User: How can a small protein satisfy the backbone hydrogen-bonding groups of an exposed strand while also covering the greasy side chains beside it? That is the problem posed by this DUF370 domain-containing protein from a Bacillota bacterium.

The target is: MFVYLGKDTVIRASSIIAIINWEAVEGSENNHLFLKKAQTKELVRDIAGGKPHSMVITPNAVYLSSVSSTTLKKRAENPHYQAWDT

The starting minibinder, 67 residues long, is: QKISPEDQSIINLINKYPEAKKKGKKEEDIAKILAKIYGDPDDGMYFNEAAADLLDEFEKFIKKVLS

A model of the two together, with the target as the first chain:
């Protein structure tokens, strides 16, 4: 079961720990520090082209996606549903 | 290179998780770990119920980031 994150990127729905609204954590100092450390270790997959709308937490990487967290949540809850990007 | 007090508090939460898991609190403790790392997103976070099966790998991932 796969969830489309954008930019031809799919991940298994069962690997998703959390889907976070980027605006909700954009100003968080802890998020900024953790994400910087993860980037240094090459554990961030930025597929949003620098304009993230969501952050998807998995055990292997943190994905920054231009798809909204609401859309990704719908995709994860209904594997047969593939909403249009945006 | 030194571990900040914020990073240490995250590490402490991760290390407490195995005991909380035995007591059946694993989903709440995952949410606390995520909130400590990423901020406190009230309605901005979807937490996957299946994530409890990924906790060992998630712990390894966070430790790798903070090492």
């Amino acid at each position: 079961m796969f969830v489309y994150l954008g930019k031809d990127t799919v991940i298994r729905a069962s690997s998703i720990i959390a889907i976070i609204n980027w605006e909700a954590v954009e100003g968080s100092e802890n998020n900024h520090l953790f994400l910087k450390k993860a980037q240094t270790k090459e554990l961030v997959r930025d597929i949003a082209g620098g304009k993230p709308h969501s952050m998807v937490i998995t055990p292997n990487a943190v994905y920054l996606s231009s798809v909204s967290s609401t859309t990704l949540k719908k995709r994860a809850e209904n594997p047969h549903y593939q909403a249009w990007d945006t | 290179q030194k571990i900040s007090p914020e990073d240490q508090s995250i590490i402490n939460l991760i290390n407490k998780y195995p005991e909380a898991k035995k007591k059946g609190k694993k989903e709440e403790d995952i949410a606390k770990i995520l909130a400590k790392i990423y901020g406190d997103p009230d309605d901005g976070m979807y937490f996957n119920e299946a994530a409890a099966d990924l906790l060992d790998e998630f712990e390894k991932f966070i430790k790798k980031v903070l090492s």

Reply: The starting design pairs a short strand and its flanking loops with target I17, I19 and N21, and lays its third helix across target F34, L43, I57 and P59. All structures and outcomes here are computed, so they are plausible predictions that no measurement has confirmed. Each candidate is made from, and compared with, the best design so far, called the incumbent.

User: What comes of N to L at position 48 with A to L at position 51?

Reply: The candidate is far inferior by the score. In the binder's loop, N48 hydrogen-bonds to the backbone of target A13, I16 and I17, while A51 rests on target I17. No reliable pose emerges afterward. Leucine cannot make side-chain hydrogen bonds and may crowd the alanine's space.

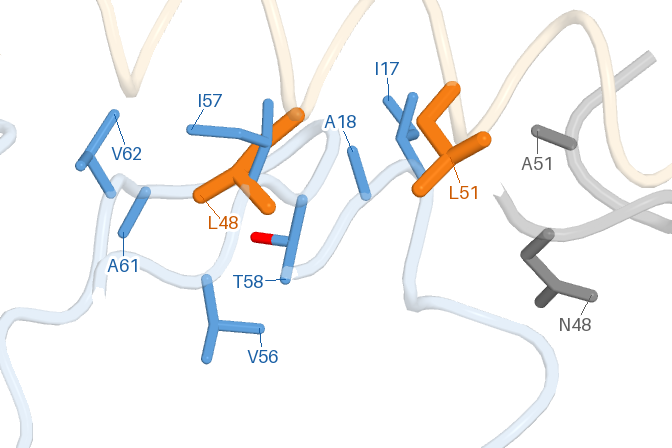
N to L at position 48 and A to L at position 51 are overlaid on the earlier pose near target I17 and I57, with old side chains gray, new ones orange and target residues blue. Only one of the repeated predictions is pictured each time, with dashes for its possible hydrogen bonds; the text follows the consensus of the predictions, so the two can differ.

User: And F to N at position 58 with L to Y at position 66?

Reply: By the score, this pair is inferior. From the binder's third helix, F58 covers target I17 and I57, and L66 meets target F34. The candidate's placement is uncertain, perhaps because polar asparagine suits those isoleucines poorly, though the tyrosine could also contribute.

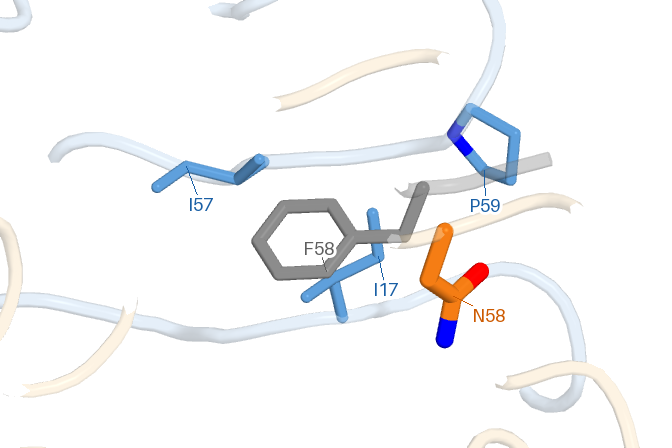
F to N at position 58 appears beside target I17, I57 and P59.

User: What about F to I at position 61 and S to A at position 67?

Reply: That is far inferior by the score. Binder F61, on the third helix, lies against target L43 and the stretch from P59 to V62, and the terminal S67 hydrogen-bonds to target K41. Both the ring and the hydroxyl disappear, and the complex cannot be modelled with confidence.

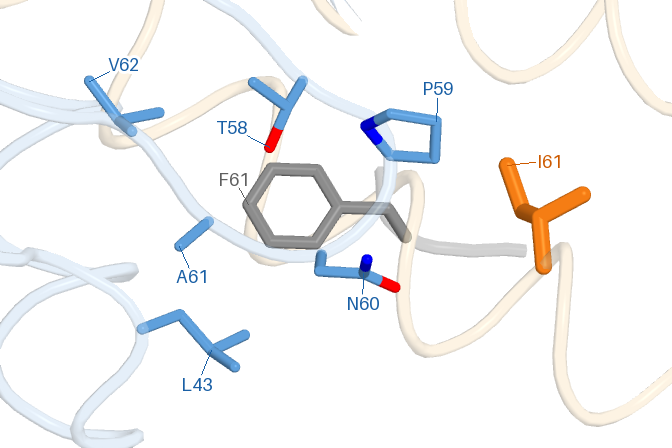
F to I at position 61 is overlaid on the earlier pose near target L43, P59 and V62.

User: Suppose it is F to M at position 61 and S to G at position 67?

Reply: Again the result is far inferior by the score, with no dependable pose. Methionine is greasy but may not replace a flat ring against target L43 and P59. Glycine also lacks the hydroxyl that reaches target K41, so the causes remain entangled.

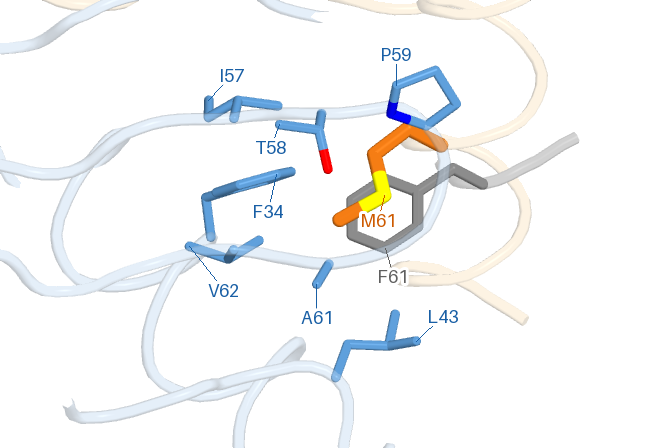
F to M at position 61 is shown among target L43, P59 and V62.

User: How do I to R at position 30 and Y to R at position 46 fare?

Reply: They are inferior by the score, by a wide margin. Binder I30, in the second helix, only grazes target I17. Binder Y46 pairs its strand backbone with target I19 and leans on that residue and K73. The new arrangement is unresolved, but added positive charge may be unwelcome near the isoleucines and lysine.

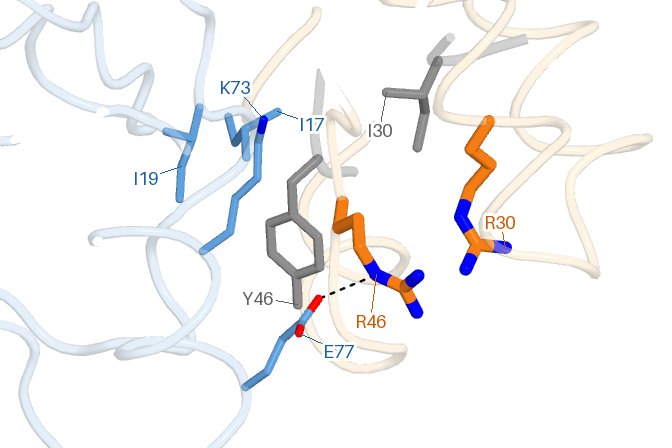
I to R at position 30 and Y to R at position 46 appear with target I17, I19 and K73.

User: What of Q to Y at position 8 with D to E at position 42?

Reply: This candidate is far superior by the score and becomes the incumbent. Neither original loop residue has a steady target contact. Now binder Y8 makes a backbone hydrogen bond with target N31, and binder E42 brushes target N21 and T70.

The pose also shifts, so that binder I10 settles against target I20 and F34 and hydrogen-bonds with N31. Binder D7 loses its salt bridge to target K37, and binder K36 and I37 lose hydrogen bonds to target N30 and N31. The new hydrophobic cover may outweigh these losses, but neither mutation can be credited alone.

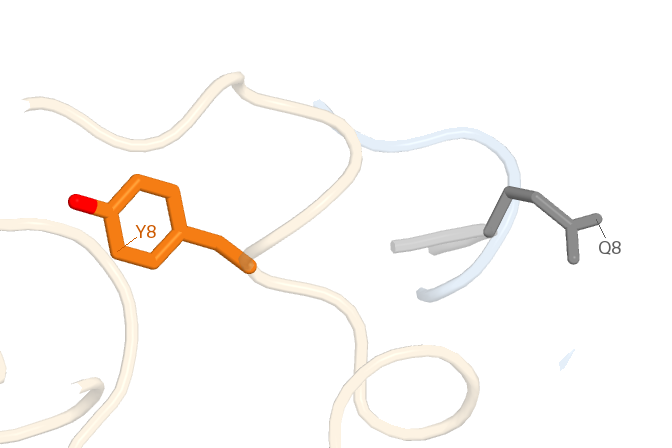
Q to Y at position 8 is shown with the old binder overlaid on the new pose and no target residue near enough to draw.

User: And F to V at position 47 with V to I at position 65?

Reply: Against the new incumbent, it is inferior by the score. In the binder's strand, F47 presses on target I17, which valine scarcely reaches. On the third helix, I65 keeps valine's contacts with target F34, K37 and A38 and adds L43. Thinner cover over target I17 seems the likelier cost.

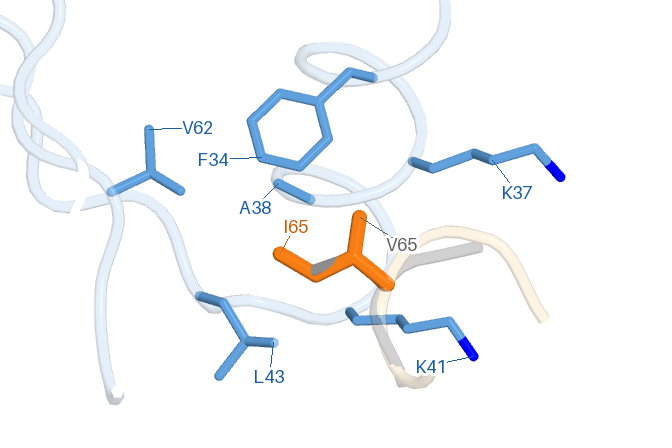
V to I at position 65 is drawn with target F34, K37, A38 and L43.

User: What happens with V to N at position 65 and L to N at position 66?

Reply: The score marks it as far inferior. Binder V65 sits against target F34, K37 and A38, while binder L66 now only skims that helix. No trustworthy pose remains, plausibly because amides are costly to bury beside a phenyl ring.

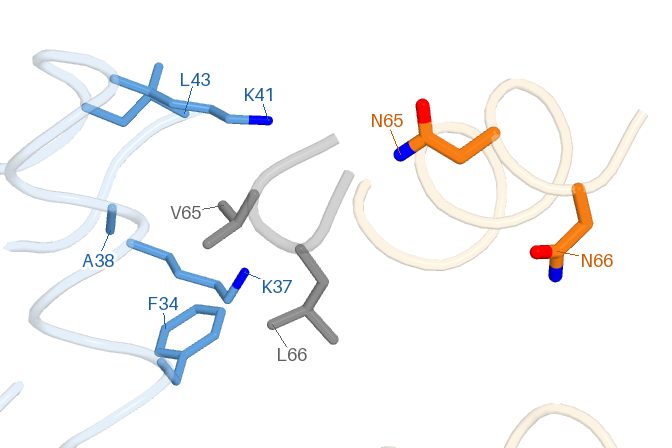
V to N at position 65 and L to N at position 66 are overlaid on the earlier pose near target F34, K37 and A38.

User: How about G to K at position 44 and I to K at position 62?

Reply: These are far inferior by the score. Binder loop position 44 keeps its backbone bond to target N21, and helix position 62 still meets target F34, so the local contacts explain little. Elsewhere, binder I10 leaves target I20 and binder P41 leaves target N21 and S69. Gains such as a salt bridge from binder D43 to target K73 apparently do not compensate.

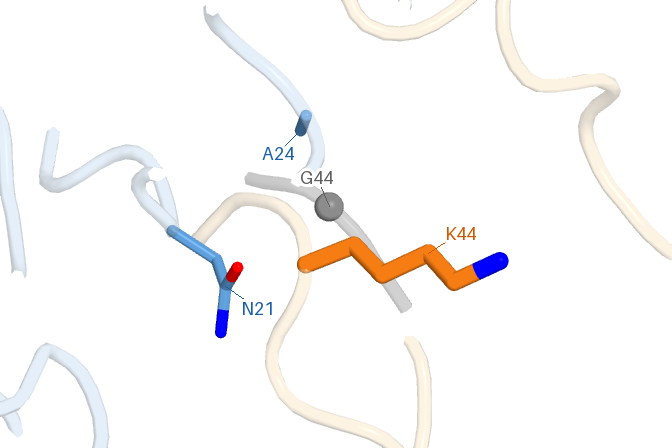
G to K at position 44 appears beside target N21 and A24.

User: What about L to F at position 13, F to H at position 47 and L to E at position 66?

Reply: Together they are far inferior by the score. In the incumbent, first-helix L13 grazes target A18, F47 covers target I17, and L66 lightly touches target F34, K37 and K41. Histidine may be too polar for that isoleucine, but without a credible new pose the cause stays open.

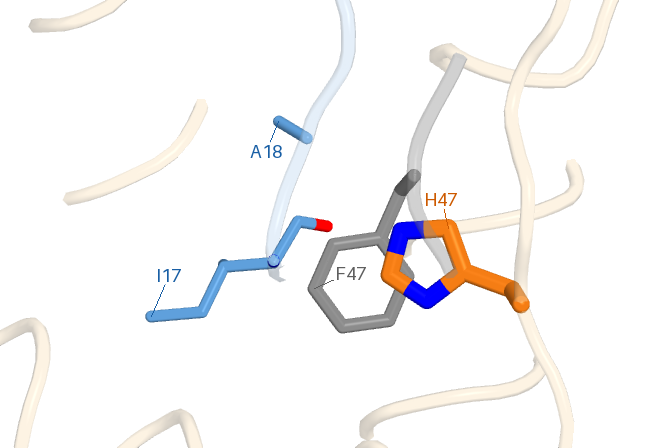
F to H at position 47 is overlaid on the earlier pose beside target I17 and A18.

User: And E to R at position 42 with F to Q at position 61?

Reply: By the score, the candidate is far inferior. Binder position 42 stays peripheral, but Q61 retains only a faint touch on target P59 from the ring's whole patch. The binder's end also loses contacts with target L43 and K41. Losing the ring is the probable cause.

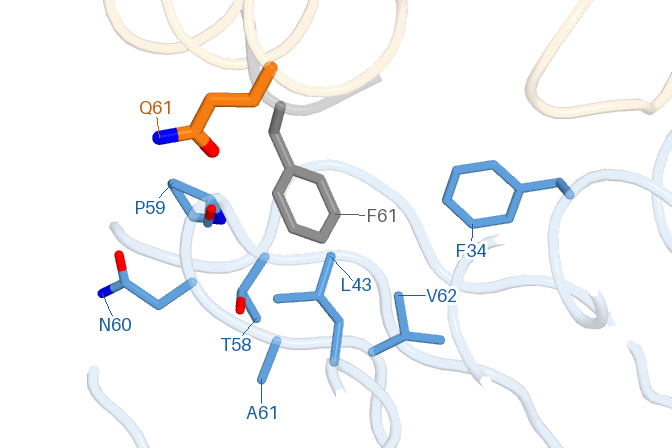
F to Q at position 61 is shown with target L43, P59 and V62.

User: What follows from Y to W at position 46, E to D at position 57 and I to V at position 62?

Reply: The result is superior by the score, and all three mutations pass into the incumbent. Binder W46 preserves the strand pairing and the contacts with target I19 and K73, while its larger ring also reaches A76 and E77. On the third helix, D57 still grazes target P59 and V62 still meets target F34. Tryptophan's reach is a plausible explanation, though it is not isolated.

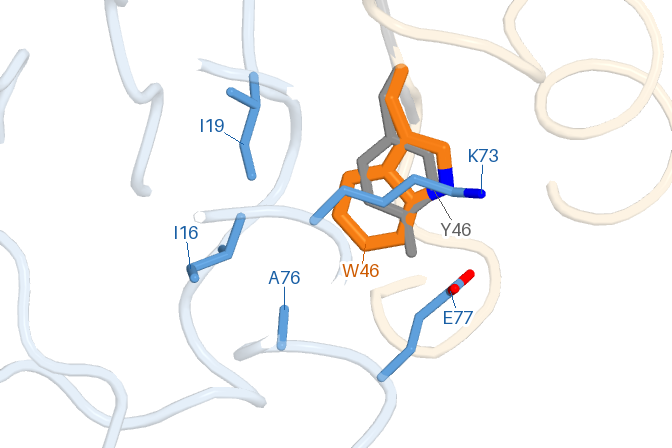
Y to W at position 46 appears among target I19, K73, A76 and E77.

User: How about V to I at position 65 with S to Q at position 67?

Reply: It is about level by the score, so the incumbent stays. Binder I65 again adds target L43, while Q67 keeps the backbone bond to target K41 but loses serine's side-chain bond. Binder E6 gains hydrogen bonds to target S28 and E29. These changes may offset one another or simply matter little.

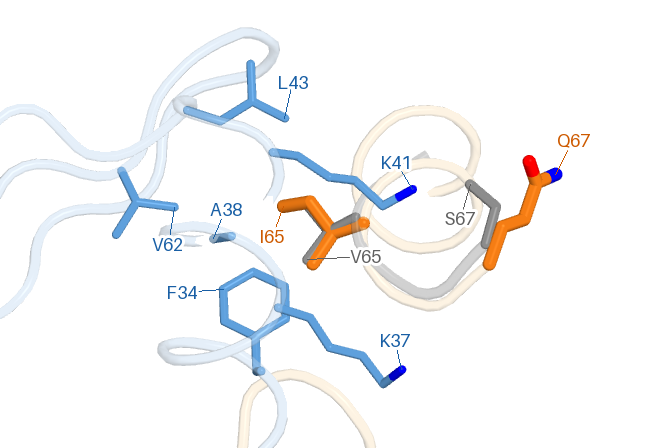
V to I at position 65 and S to Q at position 67 are drawn with target F34, K41 and L43.

User: What of I to P at position 10, W to Y at position 46 and L to H at position 54?

Reply: That combination is inferior by the score. In the binder's first helix, P10 still meets target I20, F34 and I57 but loses the bond to N31, presumably because proline has no backbone NH. Binder Y46 gives up target A76 and E77, and third-helix H54 trades target S15 and I17 for S14. Any of these could matter.

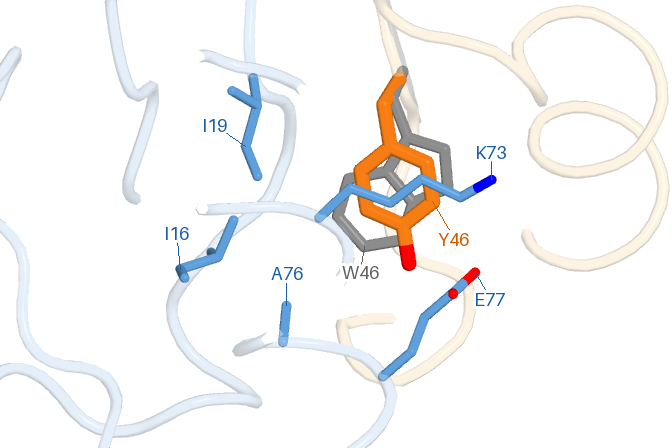
W to Y at position 46 is shown near target I19, A76 and E77.

User: And I to M at position 10 with F to L at position 61?

Reply: The pair proves inferior by the score. Binder M10 reproduces isoleucine's contacts, whereas L61 keeps target L43 but loses P59 through V62. This again suggests that an aliphatic side chain cannot span the ring's patch.

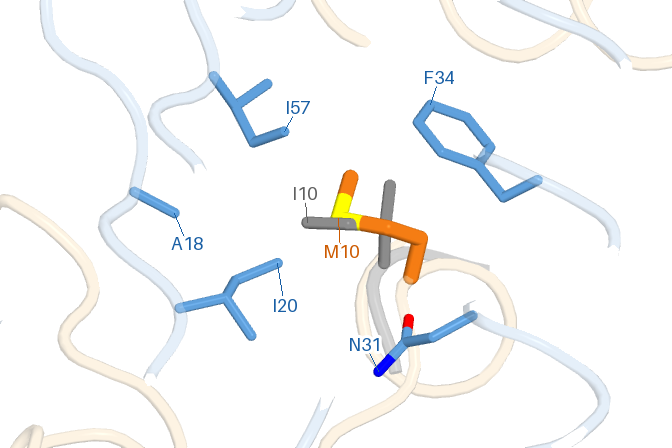
I to M at position 10 appears with target I20, N31, F34 and I57.

User: What about I to F at position 10, M to N at position 45 and N to S at position 48?

Reply: This candidate is far inferior by the score and cannot be placed reliably. Phenylalanine may crowd the space binder I10 fills beside target I20 and F34. Asparagine removes the greasy strand side chain covering target A18 and I20, and serine may be too short to reach the backbone of target I16.

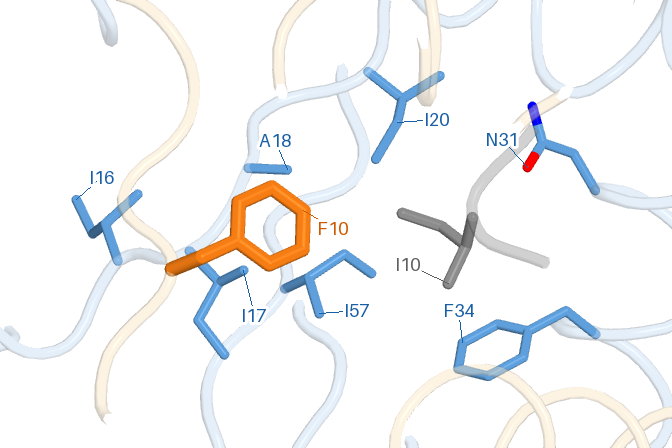
I to F at position 10 is overlaid on the earlier pose near target I20, F34 and I57.

User: Which design is best overall?

Reply: It is the incumbent carrying Q to Y at position 8, D to E at position 42, Y to W at position 46, E to D at position 57 and I to V at position 62. It is far superior to the start by the score, and its interface is predicted with confidence.

Its sequence is: QKISPEDYSIINLINKYPEAKKKGKKEEDIAKILAKIYGDPEDGMWFNEAAADLLDDFEKFVKKVLS

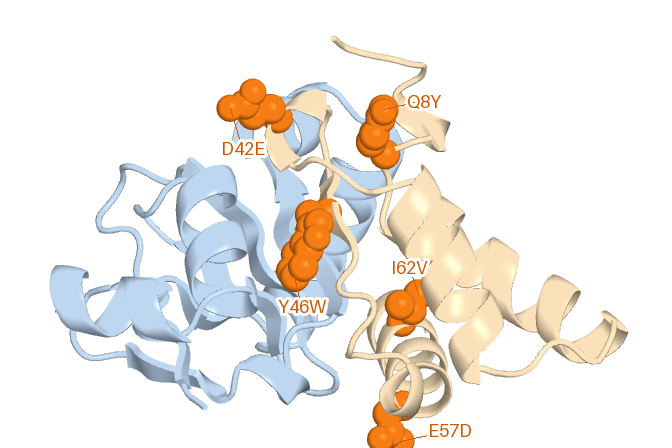
The whole final complex shows the target in pale blue and the binder in pale orange, with side chains that differ from the start as orange spheres.

User: So what does this target want from a binder?

Reply: The predictions favor backbone pairing from binder G44, W46 and N48 to target N21, I19 and I17, with a broad aromatic at position 46 and a hydrogen-bonding amide at 48. Around that, they favor hydrophobic cover: binder I10 and M45 over target I20, binder F47, L54 and F58 over target I17, and binder V62 and V65 against target F34. Binder F61 appears to need its ring to span target L43 to P59, while binder Y8 and I10 hydrogen-bond with target N31.

They disfavor polar or charged replacements at those hydrophobic positions, shrinking the rings, and proline at binder position 10. Because every candidate combines mutations, each single-position preference remains an inference.